Researcher: The site on our target, a winged helix-turn-helix DNA-binding protein from Micrococcales, mixes greasy side chains with charges and exposed backbone. A minibinder has to cover the grease without stranding the polar groups.

The target sequence is MSQTNREIADKIAAAIFRSGRSLNSVATESGIPRTTFQRKINGTTPWTVEELAAVGDVLGVKPSSFLPDRFALAEAS

The starting binder is DADEEIEFLKTNALELKKKVKKFEDKDSDAKSRKKVKKYIKVLKELVEVVMKSKEISDAEKEELQILLTNLNQLLIQLEKIDKKKKKKKKKSQ

A model of the two together, with the target as the first chain:
């Protein structure tokens, strides 16, 4: 399991938490099967750009916000 | 260093390149091409954010610039396919 996969998964989980949405509702609306979504949130399965785009659309956030914090600092300026 | 993030970006770019190549080789619908254009644009944004990071070396930045150029070429290829499909549809009516 790569550190990048875990960091992206943690970012997505935090965004879902901030949104007040359930994991299952986000998975359904993004078109990702629930079991696949759970594995990706757990950091055991890598995310794809397609999935980042879909989740970003559902949550109303840019997919770049899911990148590890060391890259997001440049975005915040 | 950003080796894992660069690998992630490269892997996604390769997959999108494969999809664009399939559109050249077979009939594709406009909805599928629009989706791939969207994904390429999302990937470009991710590349640009990583490129601006203080965490990457000059060599890594150069590598990401090449990747960005490749993604722009994929968008051009998709526009050519769209134009070709539109022209073919008009003639076949």
């Amino acid at each position: 399991m790569s550190q990048t996969n875990r960091e992206i998964a943690d970012k997505i989980a935090a965004a879902i938490f901030r949104s007040g949405r359930s994991l299952n509702s986000v998975a359904t609306e993004s078109g990702i099967p629930r079991t696949t979504f759970q594995r990706k949130i757990n950091g055991t399965t890598p995310w794809t750009v397609e999935e980042l785009a879909a989740v970003g659309d559902v949550l109303g956030v840019k997919p770049s916000s899911f990148l590890p914090d060391r890259f997001a600092l440049a975005e915040a300026s | 260093d950003a080796d894992e993030e660069i690998e992630f970006l490269k892997t996604n770019a390769l997959e999108l390149k494969k999809k664009v190549k399939k559109f050249e080789d077979k009939d594709s619908d406009a909805k599928s091409r629009k989706k791939v254009k969207k994904y390429i644009k999302v990937l470009k944004e991710l590349v640009e954010v990583v490129m601006k990071s203080k965490e990457i070396s000059d060599a890594e930045k150069e590598e990401l610039q090449i990747l960005l150029t490749n993604l722009n070429q994929l968008l051009i290829q998709l526009e050519k396919i769209d134009k070709k499909k539109k022209k073919k549809k008009k003639k076949s009516q």

Modeller: Its first two helices form most of the interface. Every structure and outcome here is predicted, and none is measured.

Researcher: What happens if binder Asn12 goes to Phe and Lys38 to Arg?

Modeller: That design ranks worse than the start. In the first helix, Phe12 spreads across target Trp47 to Leu52 but gives up the hydrogen bond from Asn12 to the target's Val49 backbone, which may be the cost. Arg38, in the second helix, keeps the salt bridge to target Asp57.

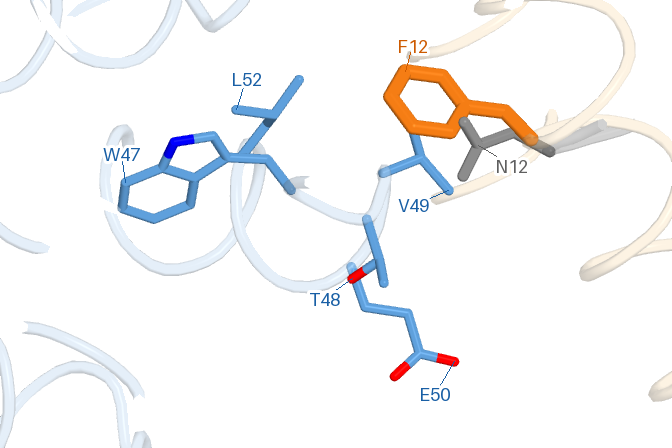
Asn12 to Phe near target Trp47, Thr48, Val49 and Leu52, with the old side chain gray, the new one orange and target residues blue. Here and below, any dashes link polar atoms that lie close in one sampled model; the text goes by what most predictions agree on, which may be fewer bonds.

Researcher: Back on the start, what about Phe8 to Trp, Lys38 to Arg and Lys88 to Val?

Modeller: The ranking hardly moves, so the start remains the running best. Phe8, in the first helix, rests against target Leu52. Trp also reaches target Ile8 and Trp47 and hydrogen-bonds to the latter's backbone, without net benefit here. Arg38 still pairs with target Asp57, and position 88 is off the interface.

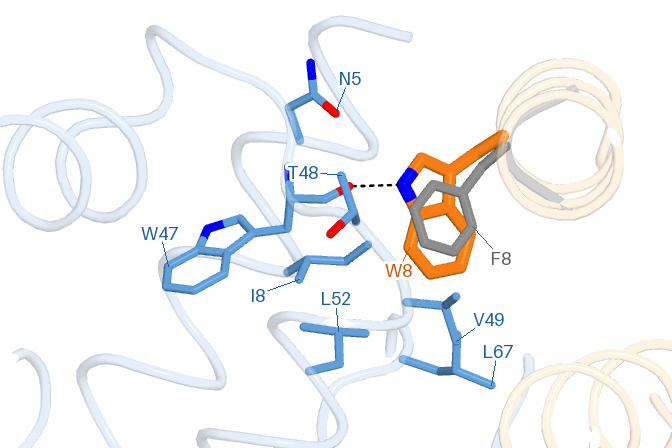
Phe8 to Trp beside target Ile8, Trp47 and Leu52.

Researcher: And Leu46 to Met with Val50 to Thr, in the second helix?

Modeller: The pair is predicted to weaken binding. Met46 keeps leucine's contacts with target Pro63, Ser64 and Leu67 and extends to target Val49 and Leu52. Thr50, however, leaves target Phe71, which valine covers, and binder Val49 slips off target Leu67. Thinner packing there may outweigh methionine's reach.

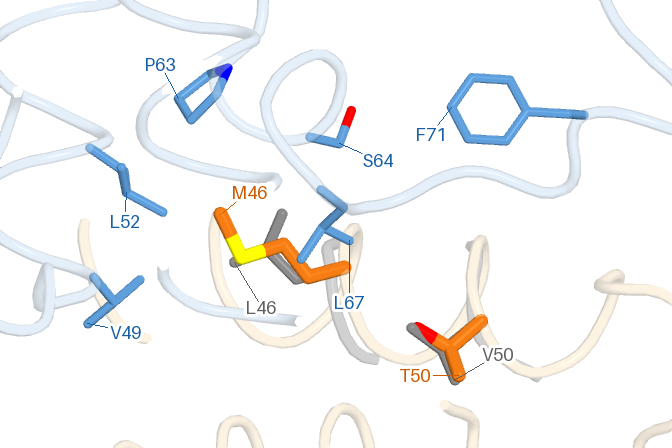
Leu46 to Met and Val50 to Thr, with target Pro63, Ser64, Leu67 and Phe71.

Researcher: How about Lys19 to Asp, Ser32 to Gln and Glu45 to His?

Modeller: This ranks worse. Lys19, in the first helix, forms a salt bridge with target Glu50, whereas Asp puts negative charge beside it, the likeliest cause. Position 32 has no lasting target contact, and either residue at 45 only grazes the target.

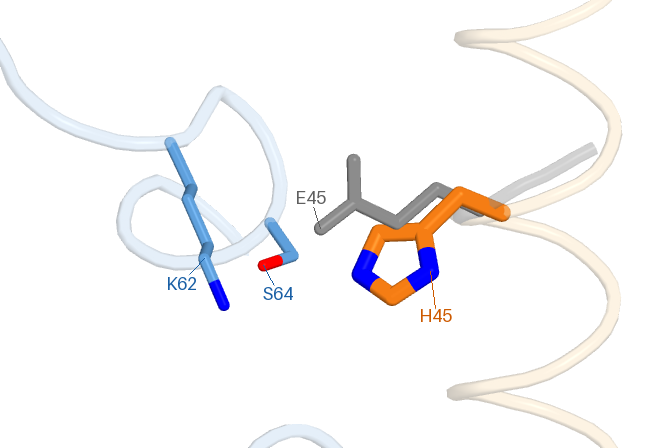
Glu45 to His near target Lys62 and Ser64.

Researcher: Suppose Glu45 to His comes with Glu5 to Ile instead?

Modeller: That is predicted to strengthen binding, and both replacements enter the running best. Glu5, in the first helix, hydrogen-bonds to target Thr4 and pairs with target Arg70, but lies near the like charge of target Glu7. Ile keeps only the contact with target Phe71. Shedding repulsion and placing hydrocarbon against that ring plausibly helps, though His45, brushing target Ser64, may contribute.

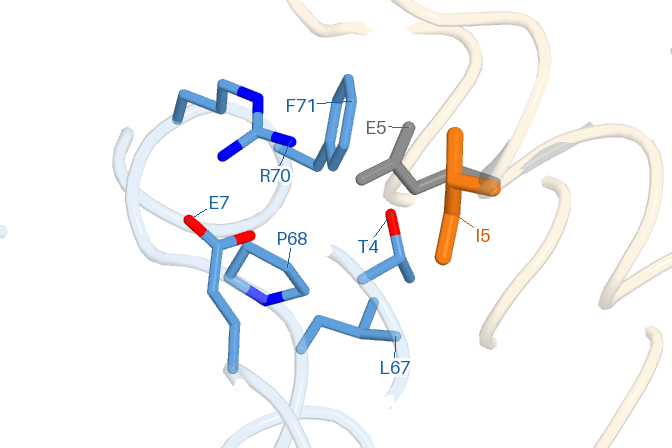
Glu5 to Ile among target Thr4, Glu7, Arg70 and Phe71.

Researcher: From there, what do Phe8 to Tyr, Leu46 to Val and Ser53 to Arg do?

Modeller: The design ranks far worse. Tyr8 hydrogen-bonds to the target's Trp47 backbone but leaves target Leu52, and the shorter Val46 misses target Pro63. Arg53, in the loop after the second helix, retains serine's contacts with target Arg70 and Phe71. Binder Glu4 also loses some hold on the target's N-terminus, so the blame is hard to place.

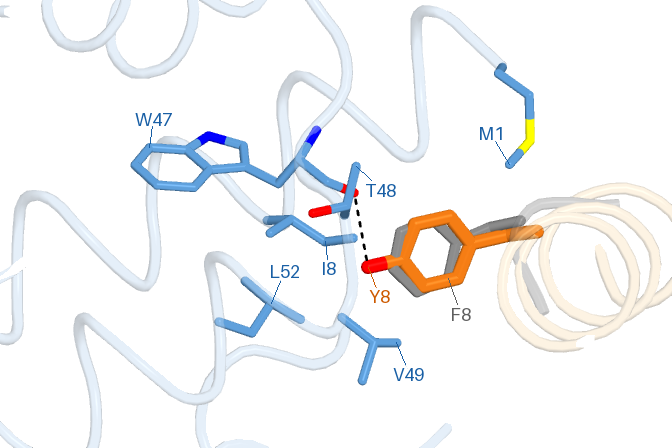
Phe8 to Tyr with target Ile8, Trp47, Val49 and Leu52.

Researcher: What of Asp1 to Ser, Ala2 to Gly and Phe8 to Trp?

Modeller: It ranks better, and all three replacements carry forward. Trp8 keeps target Leu52, adds target Ile8 and Trp47, and bonds to the Trp47 backbone, as its broad ring and NH allow. Positions 1 and 2 only skim the target, before and after. Trp8 is the tempting explanation, but its earlier design gains nothing, so context seems to matter.

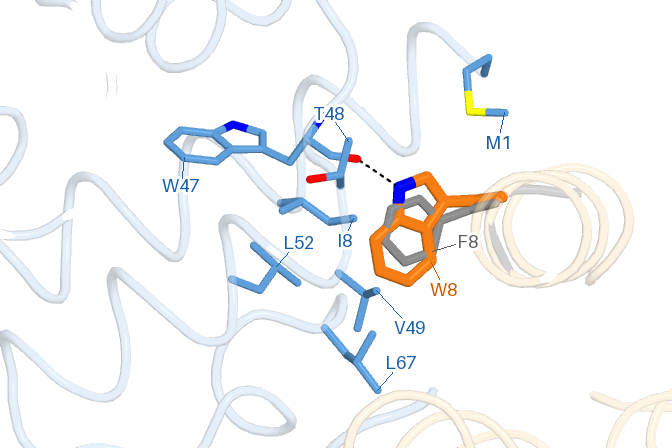
Phe8 to Trp against target Ile8, Trp47 and Leu52.

Researcher: Does Lys18 to Ser with Lys87 to Gly matter?

Modeller: Predicted binding is about the same, and the running best stands. Neither position, in the first and third helices, holds the target before or after.

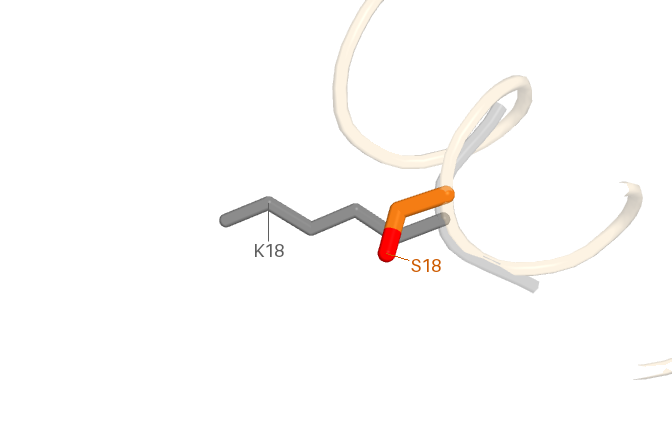
Lys18 to Ser, with no target residue close enough to draw.

Researcher: What if Asn12 goes to Phe and Lys38 to Tyr?

Modeller: Together they are predicted to weaken binding sharply. Phe12 adds target Trp47 but again forfeits the bond to the target's Val49 backbone. Tyr38 meets target Ala53 and hydrogen-bonds to target Asp57, replacing a salt bridge. Both losses may count.

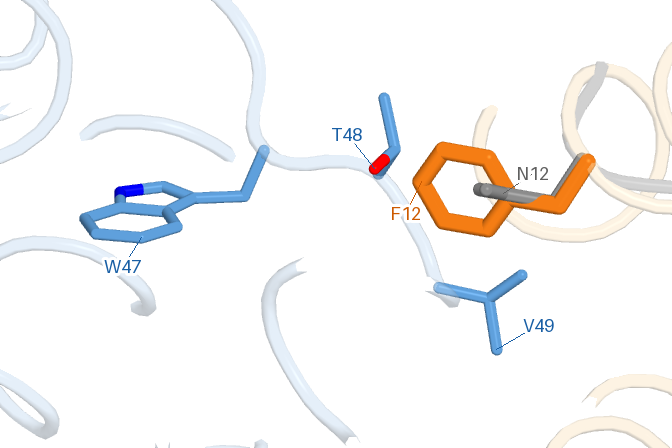
Asn12 to Phe beside target Trp47, Thr48 and Val49.

Researcher: And Leu16 to Lys with Lys19 to Pro?

Modeller: That ranks worse. Leu16 only grazes target Val49, while Lys16 takes over the salt bridge to target Glu50 that Pro19 abandons. With the charge pair preserved, proline may be disturbing the first helix, and binder Asn12 does lose contact with target Thr48.

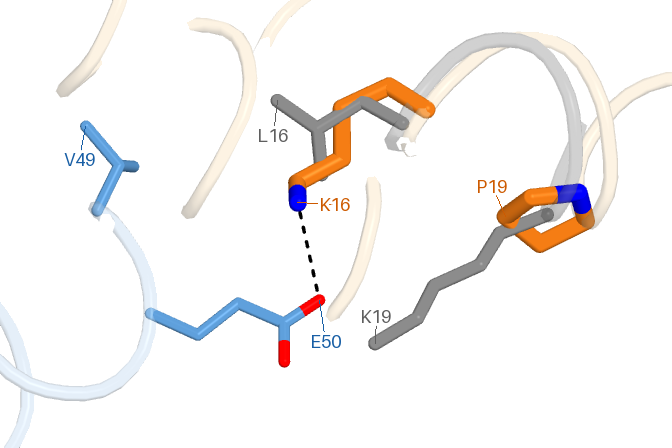
Leu16 to Lys and Lys19 to Pro near target Val49 and Glu50.

Researcher: How do Glu4 to Ser, Ile5 to Leu and Val49 to Ala fare?

Modeller: They are predicted to weaken binding. Ser4 still hydrogen-bonds to target Thr4 but loses glutamate's bond to its backbone. Leu5 keeps target Phe71 and adds Thr4, while Ala49 falls short of target Leu67. The two shortened side chains are the likelier culprits.

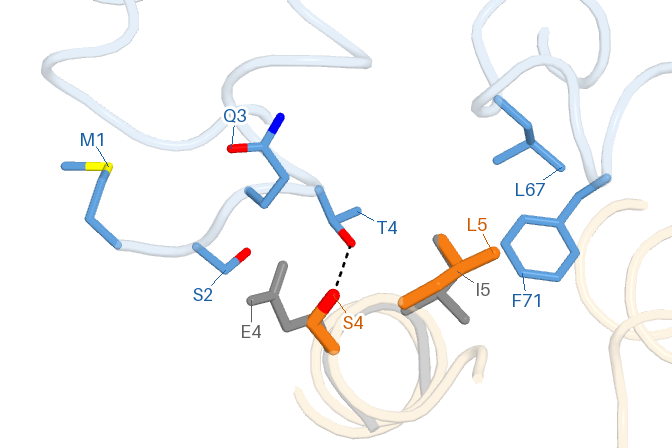
Ile5 to Leu and Glu4 to Ser, with target Gln3, Thr4 and Phe71.

Researcher: What about Asn12 to Val and Val50 to Tyr?

Modeller: The design ranks far worse, and its placement on the target is too uncertain to read contacts from. Valine cannot supply asparagine's side-chain hydrogen bond, and tyrosine might crowd target Phe71, but both ideas are conjecture.

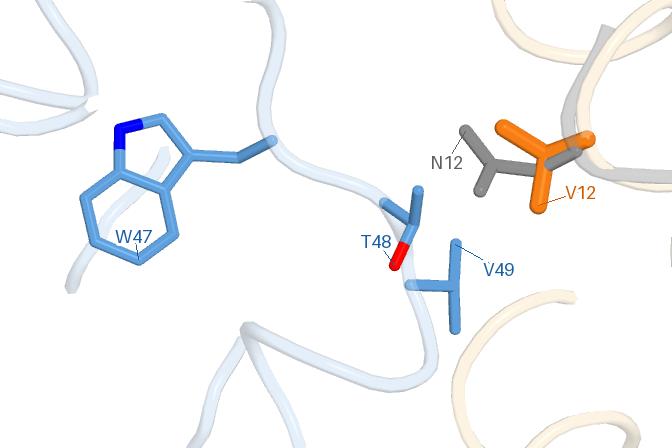
Asn12 to Val near target Trp47, Thr48 and Val49.

Researcher: And Tyr39 to Lys with Val49 to Leu, in the second helix?

Modeller: Binding is predicted to weaken. Lys39 gains a salt bridge to target Glu50 but loses the ring's cover of target Ala53. Leu49 turns from target Leu67 to Glu75, and binder Leu46 leaves target Pro63. The new charge pair apparently cannot repay that packing.

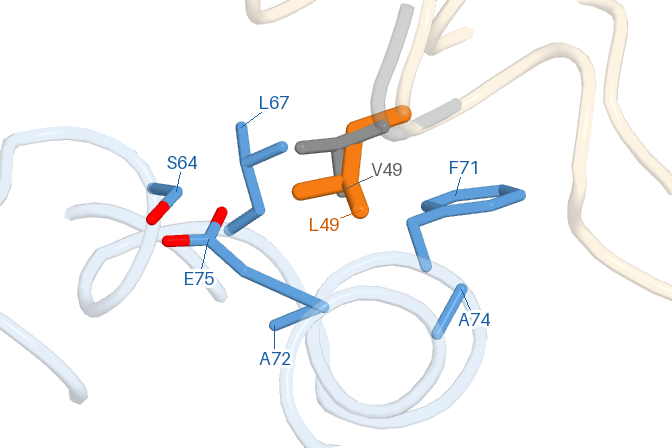
Val49 to Leu among target Leu67, Phe71 and Glu75.

Researcher: What comes of Leu43 to Trp and Leu46 to Gln?

Modeller: It ranks about level, so neither is kept. Trp43 adds target Leu52 to leucine's contact with target Val49. Gln46 preserves the packing on target Pro63, Ser64 and Leu67 and hydrogen-bonds to the backbone there. Binder Val50 loses target Phe71, perhaps cancelling the gains.

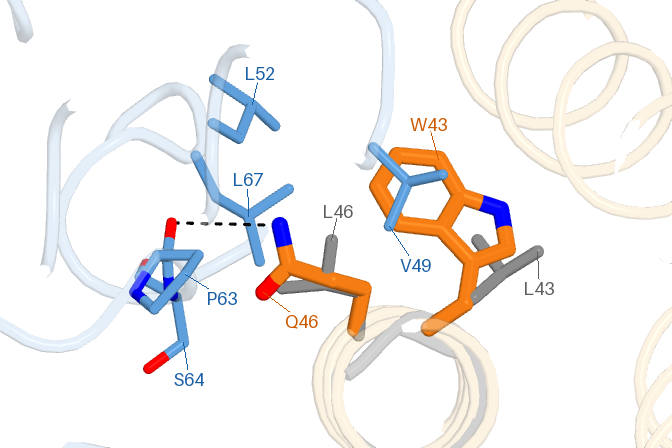
Leu46 to Gln and Leu43 to Trp, with target Val49, Leu52, Pro63 and Ser64.

Researcher: How about Glu4 to Lys, Leu43 to Ser and Glu55 to Leu?

Modeller: This ranks worse. Lys4 drops glutamate's hydrogen bonds to target Thr4, probably because it cannot accept them, and little Ser43 scarcely reaches target Val49. Leu55, in the loop, lies against target Arg70 as glutamate does.

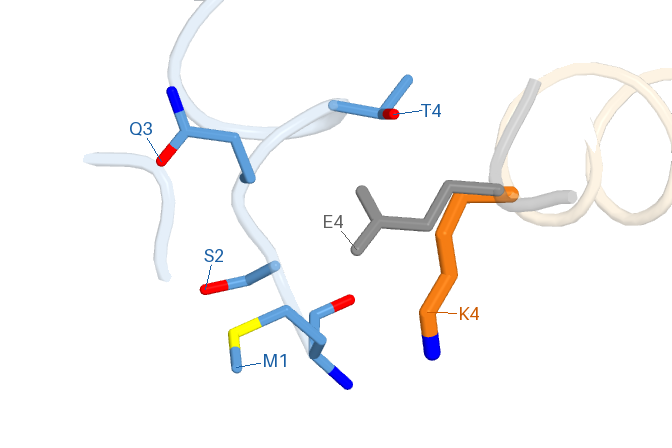
Glu4 to Lys beside target Met1, Ser2, Gln3 and Thr4.

Researcher: And Ser57 to Asp with Asp58 to Ala?

Modeller: Predicted binding is essentially unchanged, and neither is adopted. Both sit where the loop meets the third helix, with no lasting target contact either way.

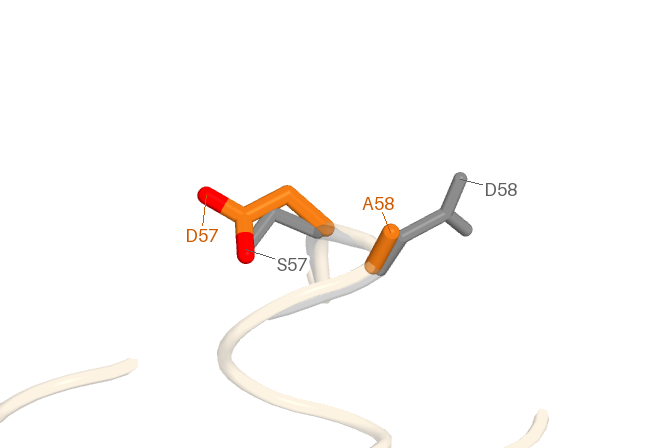
Ser57 to Asp and Asp58 to Ala, with no target residue near enough to show.

Researcher: Which design is best overall?

Modeller: The one carrying Ser1, Gly2, Ile5, Trp8 and His45. It ranks far better than the start, with a confidently predicted interface.

Its sequence is SGDEIIEWLKTNALELKKKVKKFEDKDSDAKSRKKVKKYIKVLKHLVEVVMKSKEISDAEKEELQILLTNLNQLLIQLEKIDKKKKKKKKKSQ

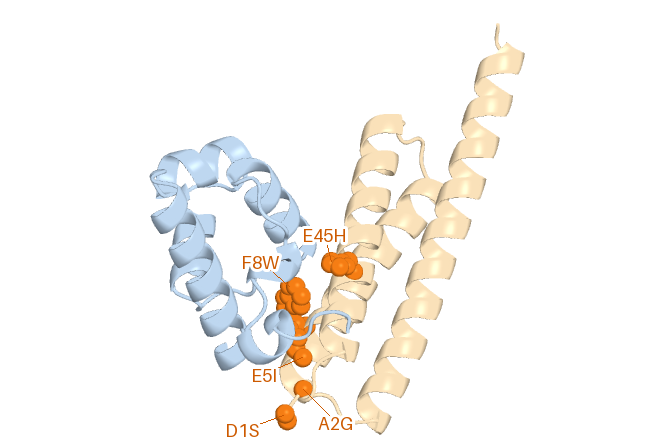
The final complex, with the target pale blue, the binder pale orange and side chains that differ from the start as orange spheres.

Researcher: So what does this target want?

Modeller: The predictions favor a hydrophobic core with polar anchors, although replacements come in groups, so individual roles are inferred. In the first helix, they favor Ile5 against target Phe71 and Trp8 across target Ile8, Trp47 and Leu52. In the second, binder Tyr39, Val42, Leu43 and Leu46 cover target Ala53, Val49 and Pro63, while compact valines at binder 49 and 50 meet target Leu67 and Phe71. Glutamine appears tolerable at 46 alongside Trp43.

For anchors, they favor Glu4 accepting hydrogen bonds from target Thr4, Asn12 bonding to the target's Val49 backbone, and positive side chains at 19 and 38 facing target Glu50 and Asp57. Binder Ser53 holds the target's Arg70 backbone. They argue against a hydrophobic residue at 12, an acid or proline at 19, and shrinking the side chains that cover the greasy patch.